# Side-chain swaps in a minibinder against a DUF4180 protein

A histidine sits on a helix beside an exposed strand of the target, a DUF4180 domain-containing protein from Betaproteobacteria. A 74-residue minibinder pairs its first strand with that strand and lays its helix against the target's.

Target: MQQTGLIECRAGVQRLEQALELVALCGEHDAPRLLLLEDALPADFFELSSRFAGEFIQKLVNYRIAVAGVFADGNAHGERFGEYLREARHGRQFRAFDEREAALTWLAAQH

Starting binder: SNKLELLIMKEYKDEGKGAVVNMSGLLVIDLDNKRGKLELSIEKKNASPEFVREAAEDMIASAKRVFERAIRNN

The two are predicted to dock like this:
């Protein structure tokens, strides 16, 4: 039996250590792929000075997980986070989207 | 609320037989009460009942491991 998969995180990220829990889940797949909905992410993710977003995402991509984030309004979290998202719209390991289906399409193309 | 909500989406293939199972598991973990709920949704093509059962057992085993790790770390 061959399998491929994708994990969508819909709610409940509160601690940096949960990145490793997501890595463990994704490690059961040949091509790990993770979708993050903005409602799942804690307030610190959107405050860049906390370094939460950088550290959380870096841990995932260090384990070679393709990560997509869905942010319906890229300016909703302030100018600094909006600049971060504008760069992430072109990311190769982490990429930001404004629609869930576009993110799923991109993730499906990742290996 | 202190709930971790994960949608686990897996595609299972038996390439020699053209069988495909697309399975989604919505796993909701109540970290405060240490309880979990897994809801499975299944779409299949050319898949025998035995192949579907094997795919479901794999998904349940995966969800159980995620649940146990989440509870241990909280």
């Amino acid at each position: 039996m061959q399998q491929t998969g994708l994990i969508e995180c819909r709610a409940g990220v509160q601690r940096l250590e949960q990145a490793l829990e997501l890595v463990a889940l994704c490690g059961e797949h040949d091509a790990p792929r993770l979708l993050l909905l903005e409602d799942a992410l804690p307030a610190d993710f959107f405050e860049l000075s906390s370094r939460f977003a950088g550290e959380f995402i870096q841990k995932l991509v260090n384990y070679r997980i393709a990560v997509a984030g869905v942010f319906a309004d890229g300016n909703a979290h302030g100018e600094r986070f909006g600049e971060y998202l504008r760069e992430a719209r072109h990311g190769r390991q982490f990429r930001a989207f404004d629609e869930r289906e576009a993110a799923l399409t991109w993730l499906a193309a990742q290996h | 609320s202190n709930k971790l909500e994960l949608l686990i989406m897996k595609e299972y293939k038996d390439e020699g037989k053209g069988a495909v199972v697309n399975m989604s598991g919505l796993l909701v973990i109540d970290l405060d009460n240490k309880r979990g709920k897994l809801e499975l949704s299944i779409e299949k093509k050319n898949a025998s009942p035995e192949f579907v059962r094997e795919a479901a057992e794999d998904m349940i085993a995966s969800a159980k491991r995620v649940f146990e790790r989440a509870i241990r770390n909280n």

All structures and binding changes here are computed, not measured. Each step alters the current lead, initially the starting binder.

Step 1. Leu7 to Arg and Met9 to Thr alter binder strand residues that rest on target Glu8 and Leu6, respectively. The pair seems binding-neutral in the prediction. Both lose their packing and Arg7 nears the like-charged target Arg10, but their backbone hydrogen bonds persist and may suffice.

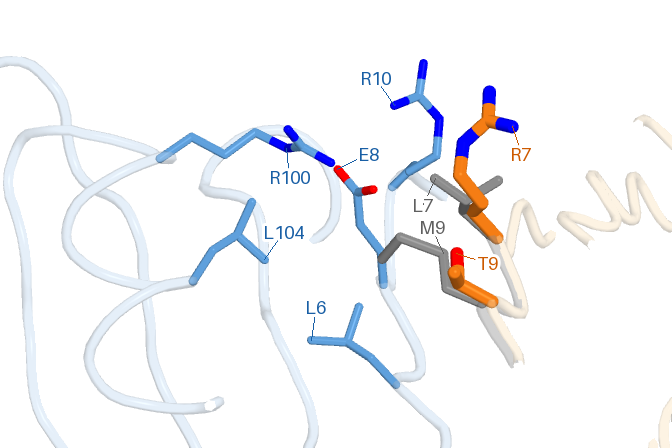
Leu7 to Arg and Met9 to Thr near target Leu6, Glu8 and Arg10, with old side chains gray, new ones orange and target residues blue. Here and below, any dashes link polar atoms that lie close in one sampled model; some don't hold up in repeat predictions, and the text doesn't count them.

Step 2. Asn74 to Ser changes the binder's last residue, which has no steady target contact. The variant is predicted to bind neither better nor worse than the current lead. Serine finds no steady partner either, which probably explains the tie.

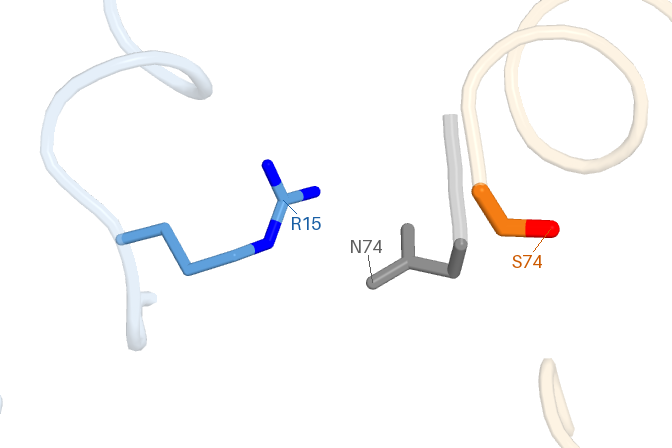
Asn74 to Ser, with target Arg15.

Step 3. Lys13 to Arg changes a strand residue whose backbone pairs with target Gln2. The computed verdict is neutral for binding. Arginine keeps that hydrogen bond, which needs no particular side chain.

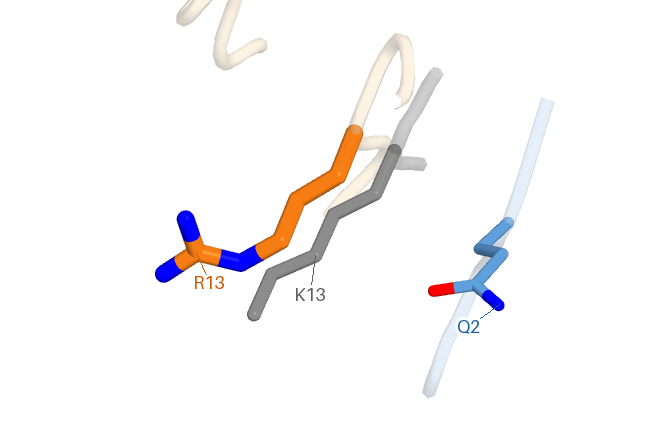
Lys13 to Arg beside target Gln2.

Step 4. Met9 to Leu replaces the side chain lying against target Leu6. Predicted binding is level with the current lead. The backbone bond stays while the packing goes, suggesting that this packing contributes little.

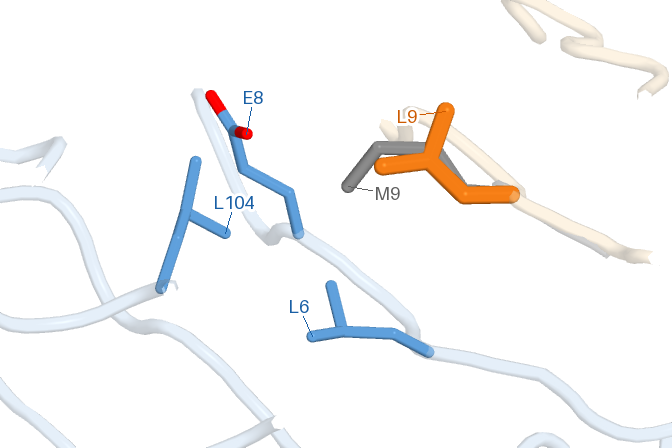
Met9 to Leu near target Leu6, Glu8 and Leu104.

Step 5. Lys3 to Tyr and Glu54 to Lys alter a strand residue grazing target Ala11 and Gly12 and a helix residue touching target Met1. Together they seem to leave predicted binding unchanged. Tyr3 settles against Ala11 and Lys54 still meets Met1, contacts perhaps too peripheral to matter.

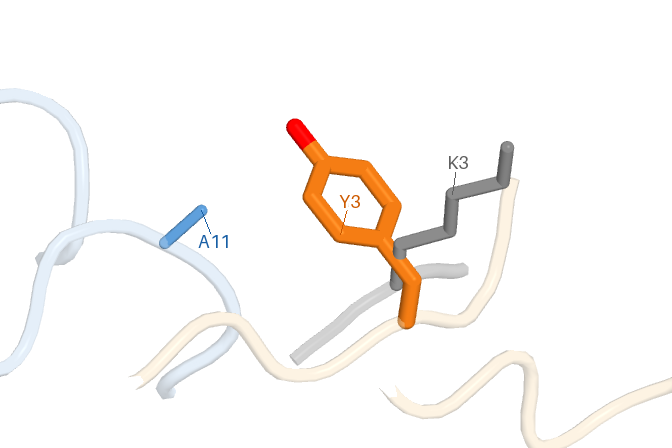
Lys3 to Tyr beside target Ala11.

Step 6. Tyr12 to Trp enlarges a ring on the binder's strand that lies against target Met1 and Gln3. The modelled variant looks no stronger or weaker than the current lead. Tryptophan keeps both contacts and adds a hydrogen bond to Gln3, which may merely replace one to water.

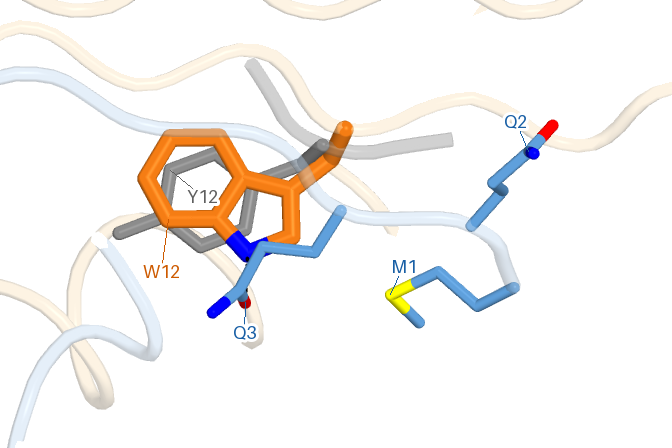
Tyr12 to Trp with target Met1, Gln2 and Gln3.

Step 7. Met23 to Ala and Phe51 to Asn change a second-strand residue without steady target contact and a helix residue touching target Met1. The predicted verdict is stabilizing for binding, and both swaps enter the current lead. Ala23 still has no partner, while Asn51 keeps the Met1 contact and binder Asp14 joins it. The binder may settle differently around the target's terminus, but neither swap can be credited alone.

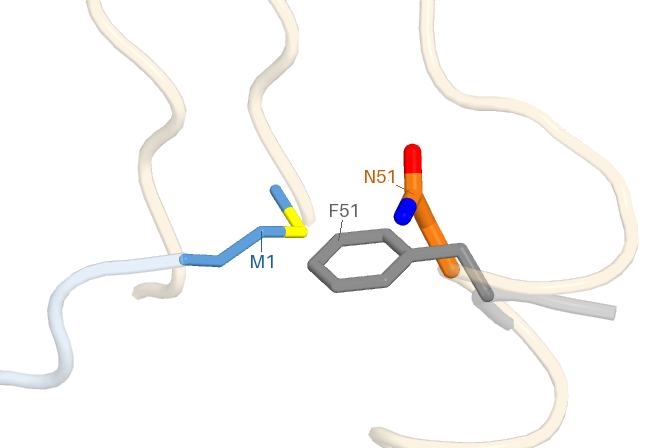
Phe51 to Asn beside target Met1.

Step 8. Asn51 to Asp puts a charge on the helix residue touching target Met1. The prediction places it level with the current lead. Aspartate keeps the contact, probably because its shape resembles asparagine's.

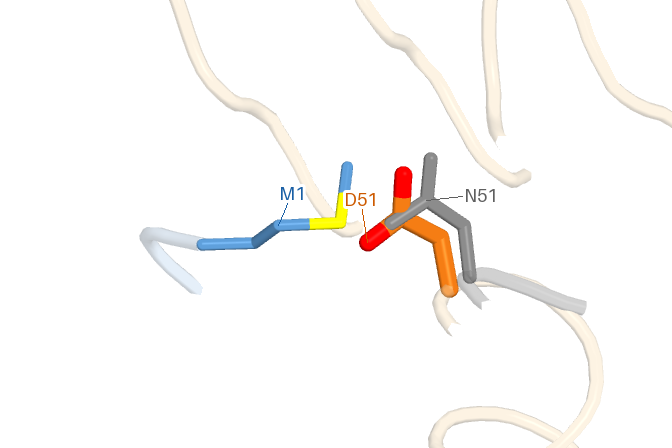
Asn51 to Asp beside target Met1.

Step 9. Leu4 to Ser shortens a strand side chain that covers target Gly12. The swap seems to hurt predicted binding. Serine only brushes target Ala11 and Gly12. Some contacts form elsewhere, but binder Ser62 and Asn74 lose hydrogen bonds to target Glu28 and Arg15. Glycine has no side chain, so its partner probably needs more reach than serine offers.

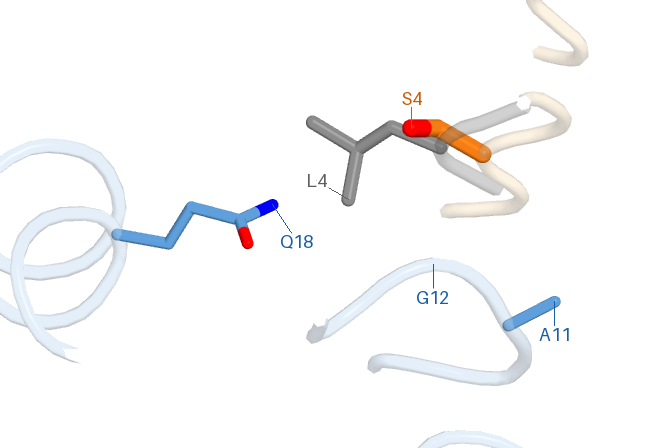
Leu4 to Ser near target Ala11, Gly12 and Gln18.

Step 10. Lys3 to Leu alters the strand residue skimming target Ala11 and Gly12. The variant is expected to bind about as well as the current lead. Leucine stays just as loosely engaged, so its hydrophobic surface likely goes unused.

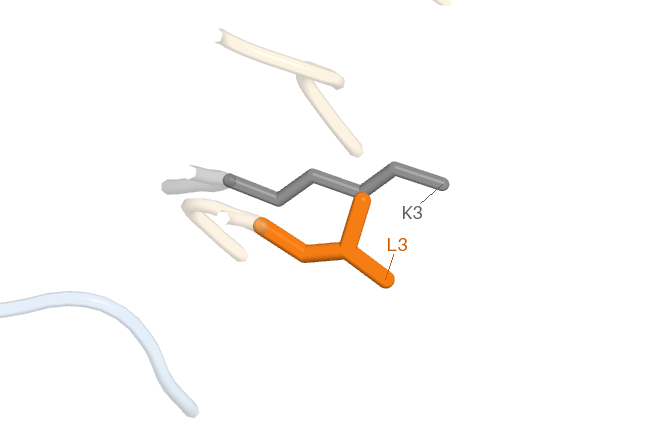
Lys3 to Leu, with no target residue near enough to draw.

Step 11. Glu5 to Val and Met9 to Glu both alter the strand. Glu5 touches target Arg10 and Ala11, forming a salt bridge with the arginine, and Met9 touches target Leu6. The computed effect on binding is neutral. The salt bridge and Leu6 packing vanish, while Val5 retains its packing and binder Leu7 reaches Arg10. Intact backbone bonds at both positions probably explain the tolerance.

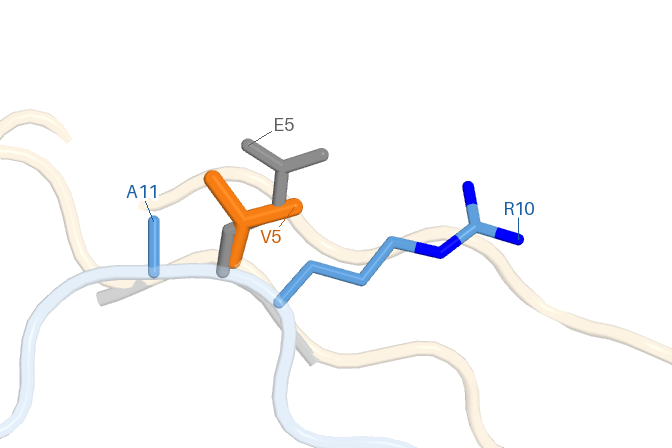
Glu5 to Val beside target Arg10 and Ala11.

Step 12. Leu4 to Arg replaces the residue over target Gly12 with a long, charged one. Predicted binding matches the current lead's. Arginine still covers Gly12, reaches target Gln18 and forms a salt bridge with target Glu21. Set beside serine, this suggests that size matters more here than charge.

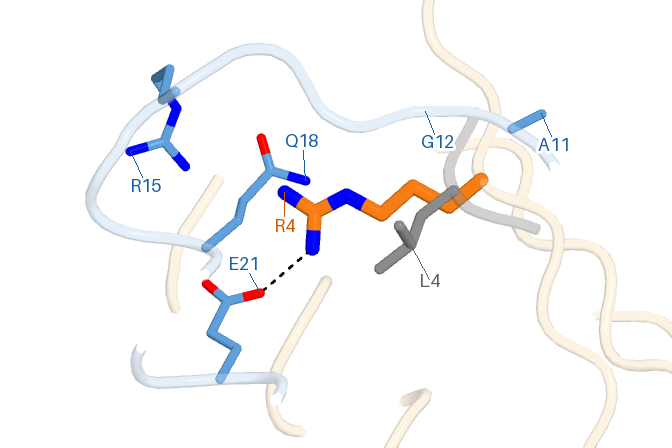
Leu4 to Arg near target Gly12, Gln18 and Glu21.

Step 13. Lys13 to Asp reverses the charge of the residue paired with target Gln2. The swap seems neutral for modelled binding. The backbone bond remains and binder Glu15 gains contact with Gln2, again suggesting that side chain 13 matters little.

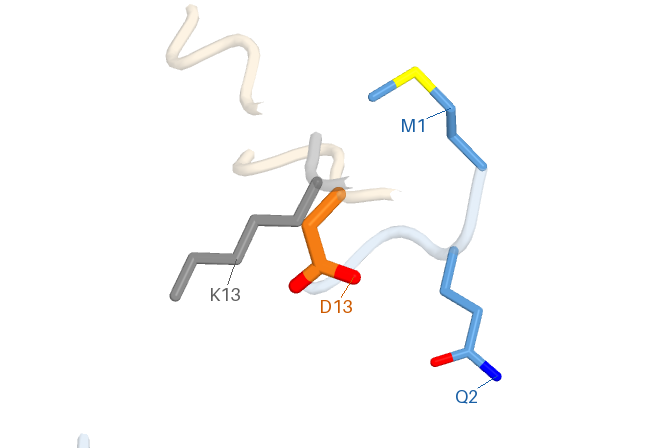
Lys13 to Asp near target Met1 and Gln2.

Step 14. Ile8 to Leu moves the branch point of a strand side chain touching target Ile7 and Leu25. The variant is predicted to be a far better binder and becomes the current lead. Leu8 now lies against target Ile7 and His29, the histidine on the helix. That histidine also gains a hydrogen bond with binder Met9's backbone and contact with binder Met59, while binder Leu6 meets target Ile7. Leucine's shape probably allows a closer fit, outweighing hydrogen bonds lost from binder Ser62 and Asn73 to target Glu28 and Glu21.

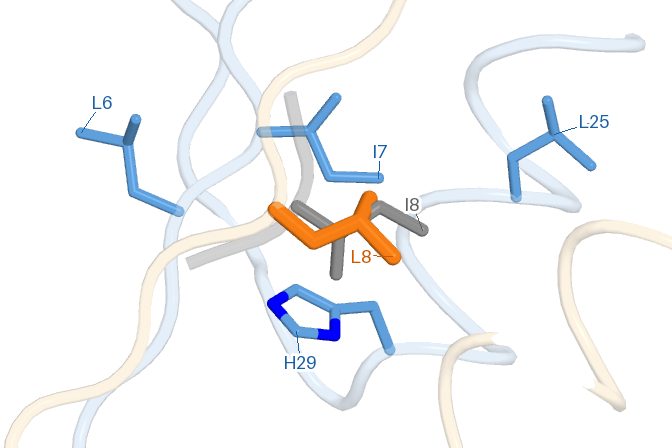
Ile8 to Leu among target Leu6, Ile7, Leu25 and His29.

Step 15. Val66 to Leu enlarges a helix residue nestled against target Leu25, Glu28 and His29. The modelled verdict is destabilizing for binding. Leucine keeps these contacts, but binder Ala70 loses target Leu25, perhaps because the extra bulk props the helices apart.

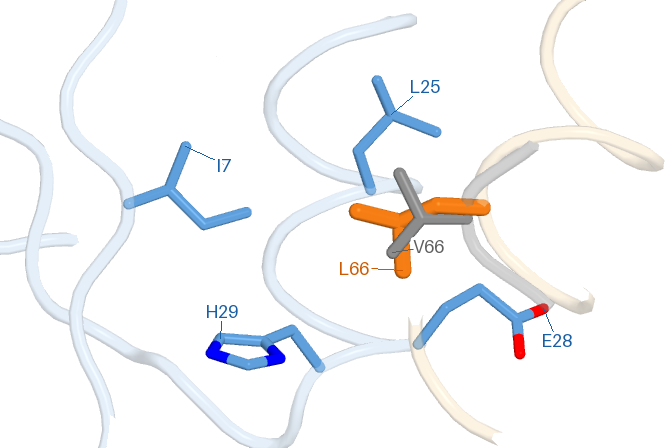
Val66 to Leu among target Ile7, Leu25, Glu28 and His29.

Step 16. Ser1 to Met and Leu8 to Pro alter the binder's first residue, which makes a backbone hydrogen bond to target Gln14, and the residue against target Ile7 and His29. Predicted binding falls far below the current lead's. The binder cannot be placed reliably, so its contacts are unknown. Proline lacks a backbone NH and tends to disrupt strands, making it the likelier cause, though the swaps are not separated.

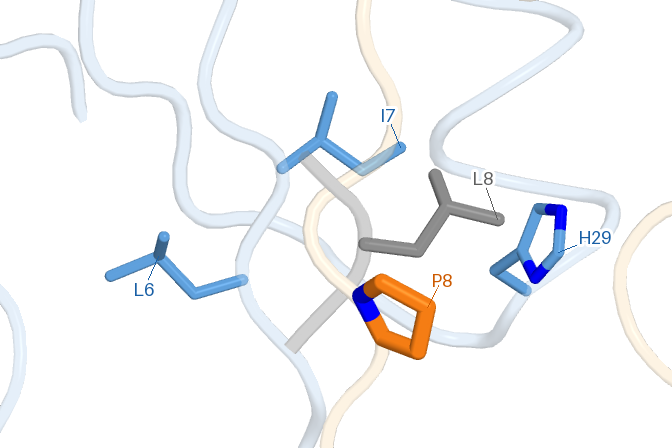
Leu8 to Pro with target Leu6, Ile7 and His29.

Step 17. Met9 to Glu and Glu15 to Asp change a strand residue engaging target Leu6 and His29 and a loop residue hydrogen-bonded to target Gln2. The pair seems neutral for predicted binding. Glu9 preserves methionine's contacts, while the shorter Asp15 hardly reaches Gln2, suggesting that the loop's bond is dispensable.

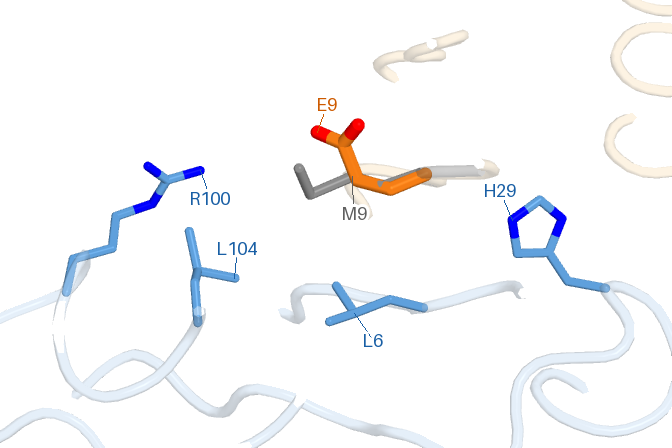
Met9 to Glu near target Leu6, His29, Arg100 and Leu104.

Step 18. Leu8 to His and Ala70 to Val alter the strand residue against target Ile7 and His29 and a helix residue against target Leu25. The modelled variant looks like a far worse binder than the current lead. His8 hydrogen-bonds to His29 but leaves Ile7, and Val70 loses Leu25. Backbone bonds from binder Met9 and Glu11 to target His29 and Thr4 also disappear. A polar ring in a hydrophobic spot, crowding at position 70, or both could be responsible.

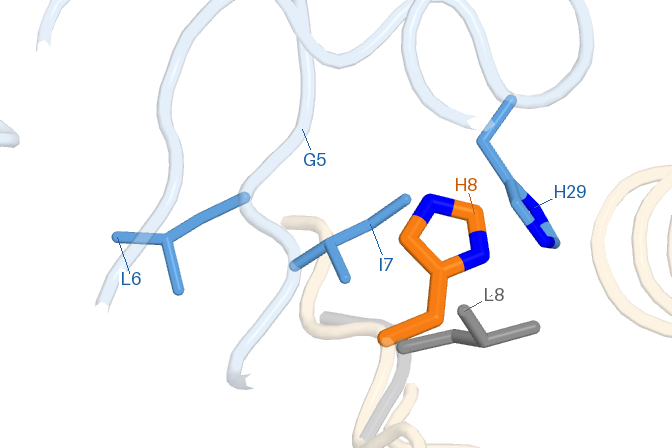
Leu8 to His near target Gly5, Leu6, Ile7 and His29.

Step 19. Leu7 to Tyr and Arg65 to Tyr replace a strand residue resting on target Glu8 and a helix residue salt-bridged to target Glu28. The prediction places the pair below the current lead. Tyr7 adds contact with target Arg10, and Tyr65 spreads over target Ala24, Leu25 and Glu28 without arginine's salt bridge or hydrogen bond. Binder Val66 loses Glu28 and His29. These losses may outweigh the new contacts, but neither swap is tested alone.

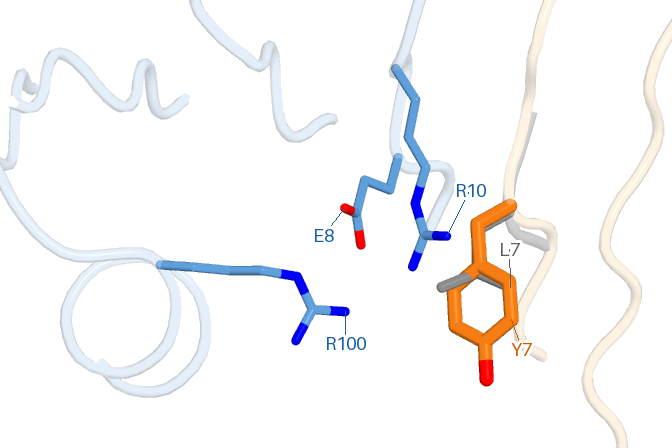
Leu7 to Tyr near target Glu8, Arg10 and Arg100.

The best design overall comes from step 14. It carries Ile8 to Leu, Met23 to Ala and Phe51 to Asn, has a confidently modelled interface, and is predicted to bind far better than the start.

Final binder: SNKLELLLMKEYKDEGKGAVVNASGLLVIDLDNKRGKLELSIEKKNASPENVREAAEDMIASAKRVFERAIRNN

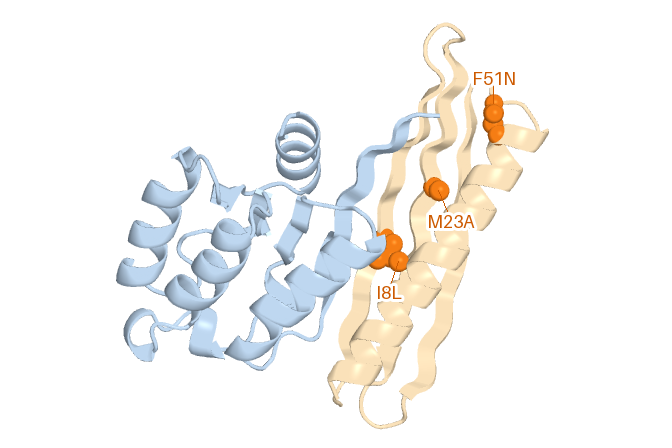
The final complex, with the target pale blue, the binder pale orange and side chains that differ from the start as orange spheres.

The predictions favor a binder strand paired with the target through the backbones of positions 5, 7, 9, 11 and 13, where side chains are largely forgiving. Position 8 is the demanding one: leucine against target Ile7 and His29 far outperforms isoleucine, and the double swaps placing proline or histidine there fare very poorly. At position 4 they favor a side chain long enough to cover target Gly12, such as leucine or arginine, over serine.

On the binder's helix, they favor compact Val66 over leucine. With less certainty, since the evidence comes from paired swaps, they favor small Ala70 against target Leu25, positive Arg65 beside target Glu28, and Ala23 together with asparagine or aspartate at 51. Extra bulk between the helices looks best avoided, and added polar contacts at the rim bring no clear predicted gain.